# Nanobody variants against ribosomal protein bS20

An arginine that offered both a charge to pair with and a long side chain to pack against stood out in this mostly helical site on small ribosomal subunit protein bS20 from Spirochaetota. The binder was a nanobody (VHH). All structures, gains, losses and ties described here were computed, not measured.

Target sequence: MPNNLNAAKRQRQNVSRRLRNRTVKSSCKTAIKAFEVALKDNNKEVAEEKFKLSVKMLDSAAGKGIFHKNTVARKKSRMSAALAGINA

Starting nanobody: QVQLVESGGGLVQPGGSLRLSCVASGFTLSGSGILGSGWFRQAPGKEREGLSLISGIGGITTSYSDSVKGRFTISRDNAKNTVYLQMNSLKPEDTAVYYCVAIVFVPSGFEDYWGQGTQVTVSS

Predicted starting complex, target first:
């Protein structure tokens, strides 16, 4: 009997966690897309602003276990390289 | 001060519909510091259950639990700073207190802000 109650509790918790994680990931992707758009437009000021926002969001999501820290580190490294490649 | 205030709950017959509203004050639901907003519920003696969330920036992505997909619809009106839950084909098992939530990005990470809840009762 306790196993059935625990299984139902775990199912509801997994569904709730999945919903929250998907929503946070979607908002991270939107912030990163804004950075990518600024890069394509060669808009250094906006690109730097969106980079800083995206890094903070990715780091916070990693701290909550939504992304693995190594995945976040690789993404930040690629974004940083892209920002550095924009003409001075 | 940050507040979320739910309304629109009440008594409804099985098969009926309700529309819940959640008005935010002290912050903007579409703001860059908001990762998502939406609805959870808690039936007596059960754990709080996630129902639906809408992404904060842009408001483009919506997510639903399987228990309500196809019956419930989330939407957001940025001009009114309000998130809605349209509930159709209501069943007795939908009886619960319904809570509005906002997932907020703060300097220390993500925080969840909750409303006080609105009662929905589905009964003959």
């Amino acid at each position: 009997m306790p196993n059935n109650l625990n299984a139902a509790k775990r199912q509801r918790q997994n569904v709730s966690r999945r919903l929250r994680n998907r929503t946070v990931k979607s908002s991270c992707k939107t912030a990163i897309k804004a950075f990518e758009v600024a890069l394509k437009d060669n808009n250094k000021e906006v690109a730097e602003e969106k980079f800083k926002l995206s890094v903070k969001m990715l780091d916070s999501a990693a701290g909550k276990g939504i992304f693995h820290k190594n995945t976040v580190a690789r993404k930040k490294s690629r974004m940083s390289a892209a920002l550095a490649g924009i003409n001075a | 001060q940050v507040q979320l205030v739910e309304s629109g709950g009440g008594l409804v017959q099985p098969g009926g519909s309700l529309r819940l509203s959640c008005v935010a004050s002290g912050f903007t639901l579409s703001g860059s510091g908001i990762l998502g907003s939406g609805w959870f519920r808690q039936a007596p003696g059960k754990e709080r259950e996630g129902l639906s969330l809408i992404s904060g920036i842009g408001g483009i992505t919506t997510s639903y639990s399987d228990s309500v997909k196809g019956r419930f619809t989330i939407s957001r009106d940025n001009a009114k700073n309000t998130v809605y839950l349209q509930m159709n084909s209501l069943k007795p098992e939908d009886t619960a207190v319904y809570y509005c939530v906002a997932i907020v990005f703060v300097p220390s990470g993500f925080e969840d802000y909750w409303g006080q809840g609105t009662q929905v009762t589905v009964s003959s």

Numbering is sequential along each chain and follows no antibody scheme. Each variant was made from the working design, the best one at that point, and compared with it.

1. L53F+D112S changed the binder's CDR2 Leu53, which lay against target Leu19, Arg20 and Thr23, and its CDR3 Asp112, which formed a salt bridge with Arg20. The predicted effect on binding was strongly unfavorable. The variant could not be placed reliably on the target. Both swaps altered the surroundings of Arg20, so added bulk, the lost charge or both may have been responsible.

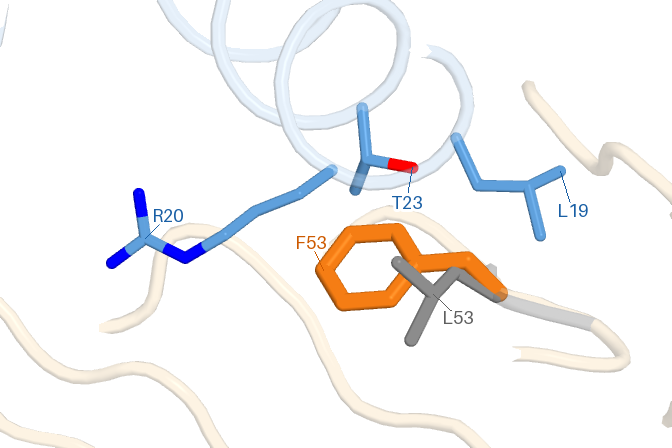
L53F overlaid on the earlier pose, with the old side chain gray, the new one orange, and target Leu19, Arg20 and Thr23 blue. Throughout, dashed lines are the polar contacts of just the one model drawn; the discussion ignores those that don't recur across predictions.

2. F110V+D112Y replaced the same aspartate along with CDR3 Phe110, which packed against target Val24, Ser60, Ala61, Lys64 and Ile66 and made a backbone hydrogen bond to Lys64. The pair was a large loss for predicted binding. No dependable complex emerged. Valine would cover less surface and tyrosine cannot form the salt bridge, but the two effects were not separated.

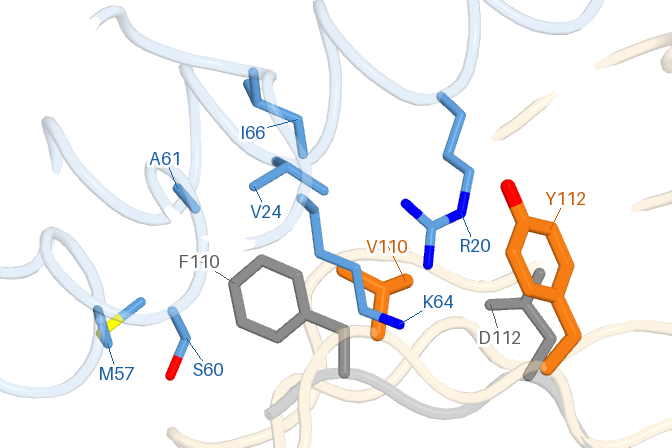
F110V+D112Y overlaid on the earlier pose, near target Arg20, Val24, Ser60 and Lys64.

3. I103Q+F110R altered CDR3 Ile103, which rested on target Arg20, and Phe110, on the patch around target Val24. Against the working design, its modelled binding was judged far worse. Its position on the target was uncertain. Both swaps put polar groups where hydrophobic ones had packed, and the new arginine may also have been repelled by this basic surface.

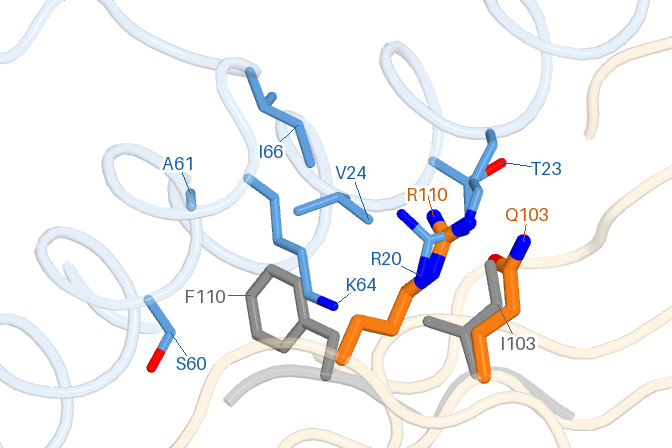
I103Q+F110R overlaid on the earlier pose, near target Arg20, Thr23, Val24 and Lys64.

4. G109H+F110I changed CDR3 Gly109, which only grazed target Ser60, and Phe110, which reached from target Val24 to Ile66. In the prediction, these swaps strengthened binding, and both were carried forward. Ile110 kept target Val24, Ser60 and Lys64 but gave up Ala61, Ile66 and the backbone bond. Binder His109 and Val106 gained backbone hydrogen bonds to Ser60, and binder Phe105 reached target Leu53. The loop may have settled more closely on the helix, though neither swap could be credited alone.

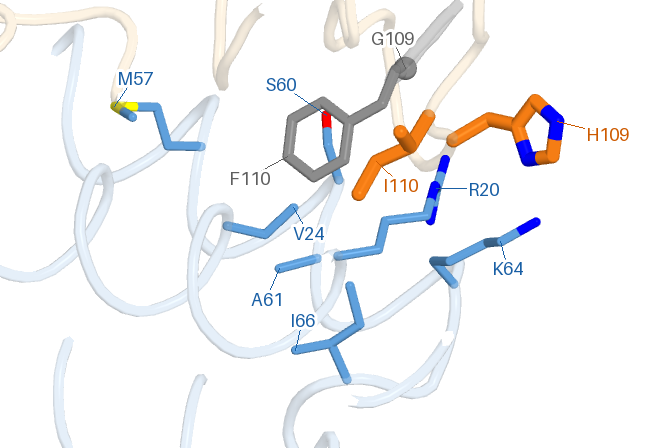
G109H+F110I among target Val24, Ser60, Ala61, Lys64 and Ile66.

5. L53F+I103D replaced binder Leu53, on target Leu19, Arg20 and Thr23, and binder Ile103, also on Arg20. The computed effect on binding was strongly unfavorable. There was no trustworthy pose to show whether the aspartate could pair with the arginine. L53F had now appeared in two poor variants, which cast suspicion on the ring without isolating it.

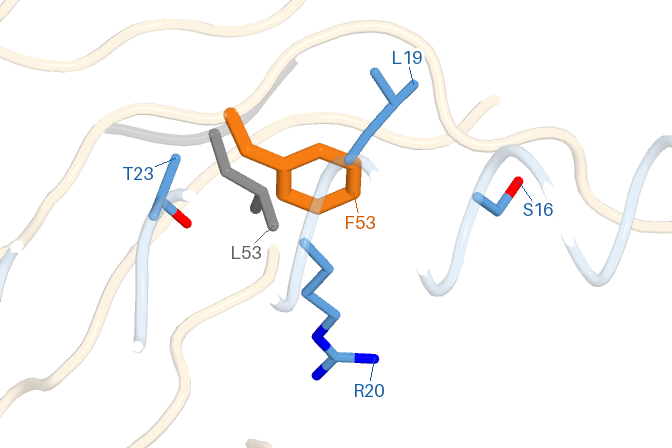
L53F beside target Ser16, Leu19, Arg20 and Thr23.

6. I110P removed the binder isoleucine that packed against target Val24, Ser60 and Lys64. It was a loss for predicted binding. Proline made a backbone hydrogen bond to Lys64 but lacked that packing. Binder Phe105 traded target Leu53 and Lys56 for Lys64, and binder Ser32 also left Leu53. Proline's rigid backbone probably shifted CDR3.

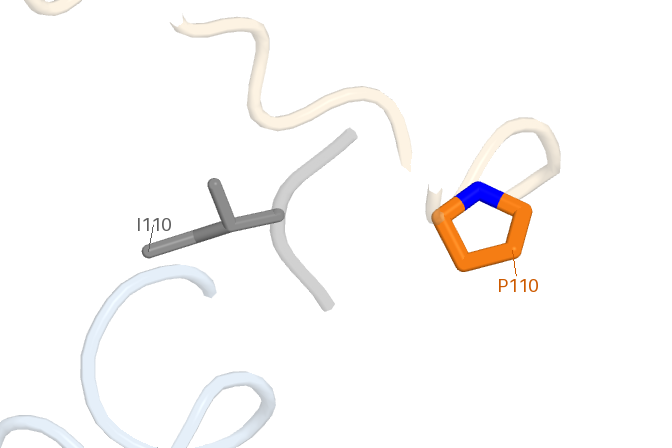
I110P with the old binder overlaid on the new pose and no target residue near enough to draw.

7. L53V+S108T shortened binder Leu53, on target Leu19, Arg20 and Thr23, and changed CDR3 Ser108, which skimmed target Asp59, Ser60 and Gly63. Its expected binding was judged far worse than the working design's. No binding arrangement could be assigned with confidence. Valine may have been too short to reach the helix, although threonine's branching could also have disturbed CDR3.

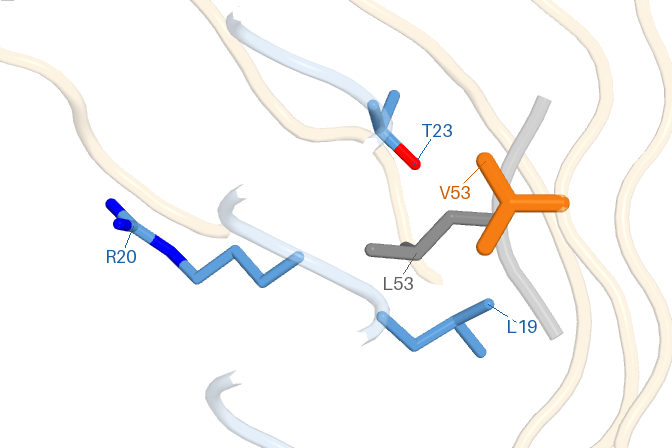
L53V beside target Leu19, Arg20 and Thr23.

8. L35F enlarged CDR1 Leu35, which touched target Val24 and Met57 and made a backbone hydrogen bond to Ser27. The swap strengthened predicted binding and joined the working design. Phe35 kept those contacts and added packing against target Ser27 and Ser60. The ring probably filled the space between the helices more fully, outweighing the loss of binder Gly56's backbone bond to Ser27 and binder Ile103's contact with Arg20.

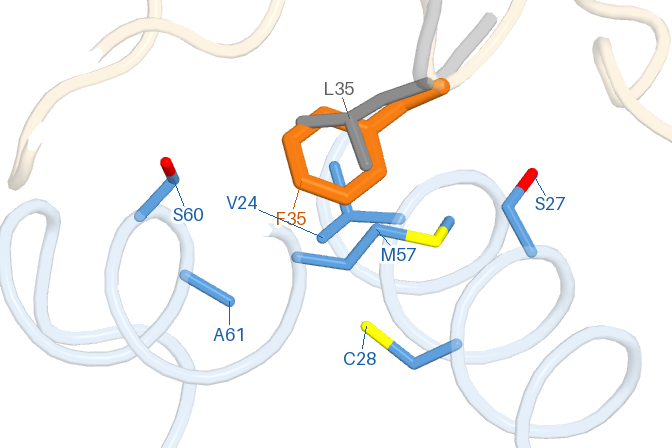
L35F among target Val24, Ser27, Met57 and Ser60.

9. G36S added a side chain to CDR1 Gly36, which had only faint contact with target Thr23. The modelled effect on binding was unfavorable. Yet Ser36 hydrogen-bonded to Thr23, binder Ile103 regained target Arg20, and binder Lys46 no longer sat near the like charge of target Arg12. These contacts did not explain the result. The loop may have needed glycine's backbone freedom.

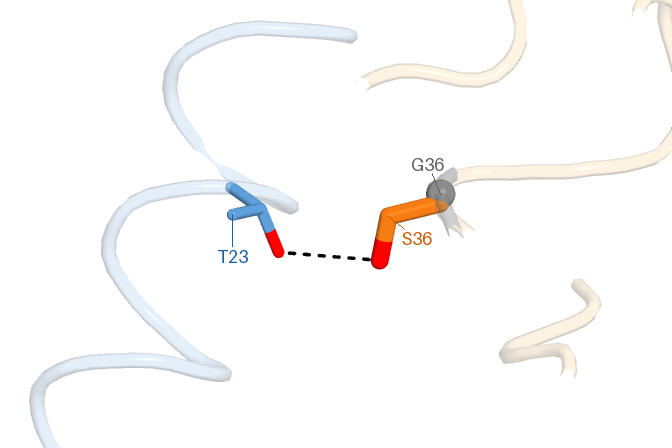
G36S beside target Thr23.

10. S108G stripped the side chain from binder Ser108, at the fringe of target Asp59, Ser60 and Gly63. It was predicted to be about binding-neutral and was not kept. Glycine brushed the same residues just as lightly, suggesting that the serine hydroxyl had contributed little.

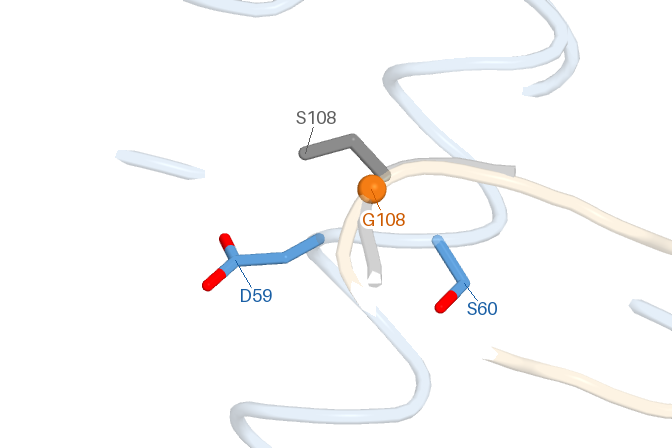
S108G near target Asp59 and Ser60.

11. F105S removed the CDR3 ring that lay against target Leu53, Lys56 and Met57. Compared with the working design, its computed binding was judged better, and the swap was retained. Ser105 gave up that packing and hydrogen-bonded to target Ser60. A small polar group apparently suited this spot better than a ring, perhaps by reinforcing the loop's backbone bonds to the same serine.

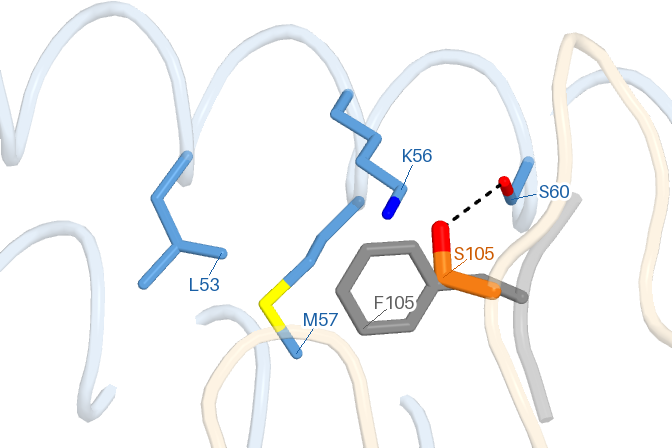
F105S among target Leu53, Lys56, Met57 and Ser60.

12. F35S shrank binder Phe35, which now packed against target Val24, Met57 and Ser60 and was backbone-bonded to Ser27. It greatly weakened predicted binding. Ser35 held only Val24 and the backbone bond, and binder Ser105 lost its bond to Ser60, although binder Leu53 picked up target Arg20. The order of phenylalanine over leucine, with serine far behind phenylalanine, suggested that this space needed hydrophobic bulk.

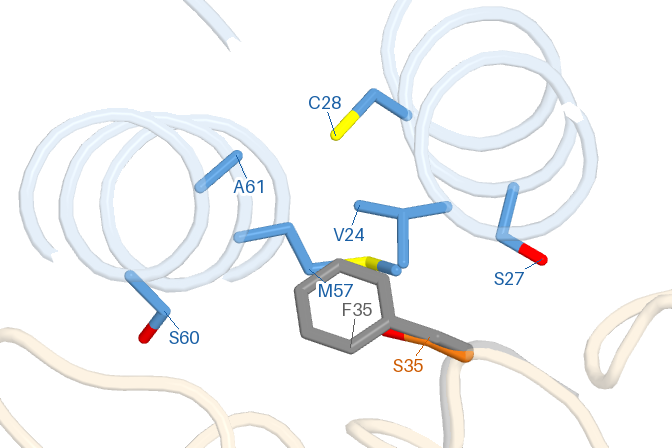
F35S among target Val24, Ser27, Met57 and Ser60.

13. T61S took a methyl group from CDR2 Thr61, which both packed against and hydrogen-bonded to target Ser26. The estimated effect on binding was essentially null, so threonine stayed. Ser61 kept the hydrogen bond without the packing, which implied that the methyl mattered little.

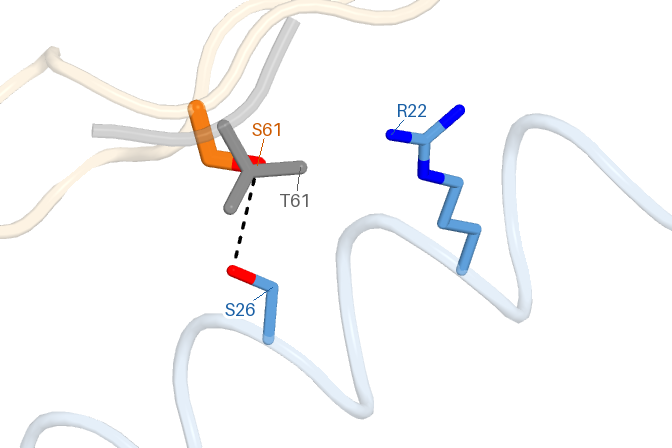
T61S near target Arg22 and Ser26.

14. S108R put a long, positive side chain in place of binder Ser108, which scarcely met target Asp59, Ser60 and Gly63. It was roughly binding-neutral in the model and was not adopted. Arginine stayed equally peripheral and formed no salt bridge with Asp59. Since glycine had also been tolerated, this position probably faced solvent.

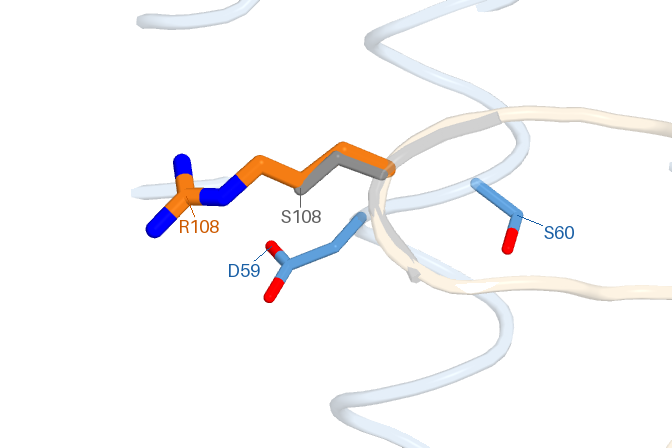
S108R near target Asp59 and Ser60.

15. S32G trimmed CDR1 Ser32, which leaned on the target's Leu53. Its predicted binding was judged about equivalent to that of the working design, which was left unchanged. Glycine hardly reached the leucine, so this small contact appeared dispensable.

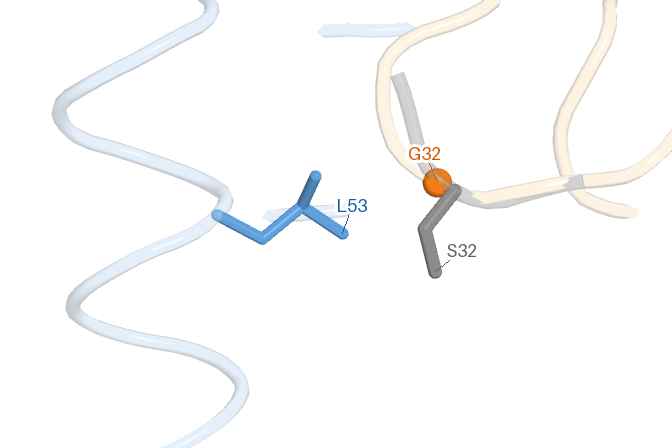
S32G beside target Leu53.

16. S105D placed a negative charge at binder Ser105, a hydrogen-bond partner of target Ser60. It sharply weakened computed binding. Asp105 nevertheless kept that bond and added packing and a salt bridge with target Lys56, while binder Leu53 gained target Arg20. The contacts did not account for the drop. Possible causes were the cost of stripping water from a carboxylate and repulsion from target Asp59.

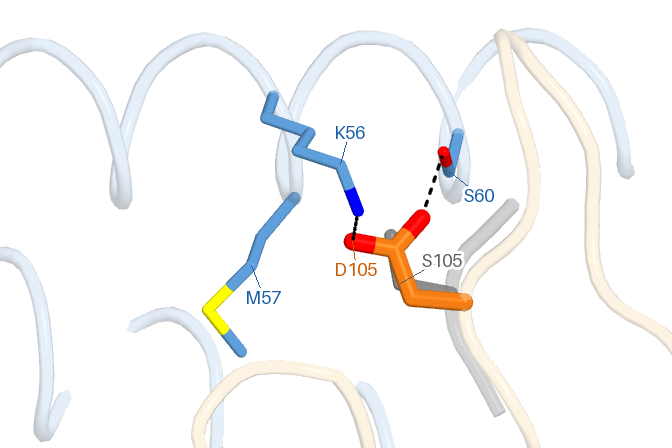
S105D among target Lys56, Met57 and Ser60.

17. L53I moved the branch point of binder Leu53, which at this stage rested on target Leu19 and Thr23. The predicted effect on binding was unfavorable. Ile53 touched the same residues, but binder Thr61 lost its packing against target Ser26, and framework Glu47 switched its salt bridge from target Arg12 to Lys9. Branching next to the backbone may have nudged the binder along the helix, which would also fit the earlier valine variant.

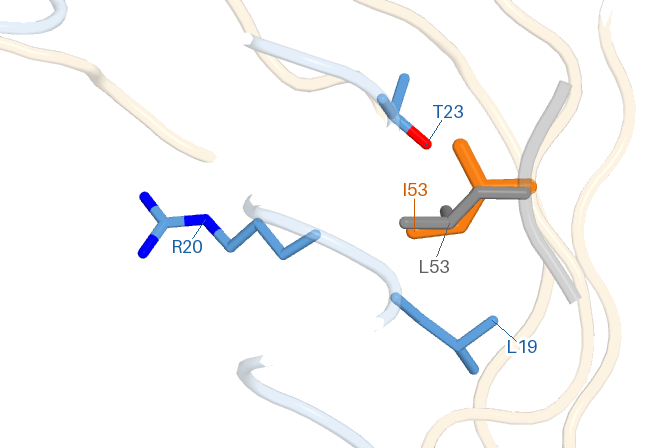
L53I beside target Leu19, Arg20 and Thr23.

The best design overall carried L35F+F105S+G109H+F110I. Its predicted binding was far better than that of the starting nanobody, and its interface was modelled with confidence.

Final nanobody: QVQLVESGGGLVQPGGSLRLSCVASGFTLSGSGIFGSGWFRQAPGKEREGLSLISGIGGITTSYSDSVKGRFTISRDNAKNTVYLQMNSLKPEDTAVYYCVAIVSVPSHIEDYWGQGTQVTVSS

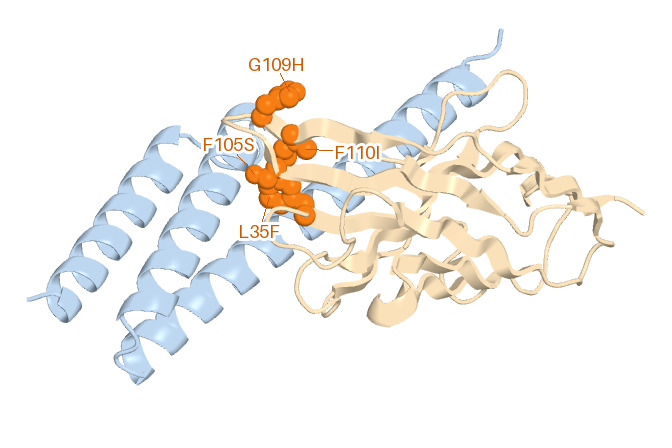
The whole final complex, with the target pale blue, the binder pale orange and the side chains that differ from the start shown as orange spheres.

Against this target, the predictions favored hydrophobic packing around Val24 combined with hydrogen bonds to Ser60. Binder position 35 did best with a large nonpolar side chain, phenylalanine, reaching target Val24, Met57 and Ser60. Position 105 did best with small, uncharged serine, which joined the backbone bonds of binder Val106 and His109 in engaging Ser60. Isoleucine served at 110, although its advantage over phenylalanine was seen only together with His109.

Along the other helix, the favored binder kept Leu53 against target Leu19 and Thr23, glycine at 36, and Asp112 paired with target Arg20, though that aspartate was never changed alone. Framework Glu47 and Glu49 formed salt bridges with target Arg12 but were not tested. Binder positions 32, 61 and 108 tolerated the single swaps tried.

The predictions argued against serine at 35 or 36, aspartate at 105, proline at 110 and isoleucine at 53. They also disfavored every paired swap that replaced binder Leu53, Ile103 or Asp112. An added hydrogen bond or salt bridge was not enough to improve predicted binding, and the size, shape and charge of the side chain apparently had to suit the spot as well.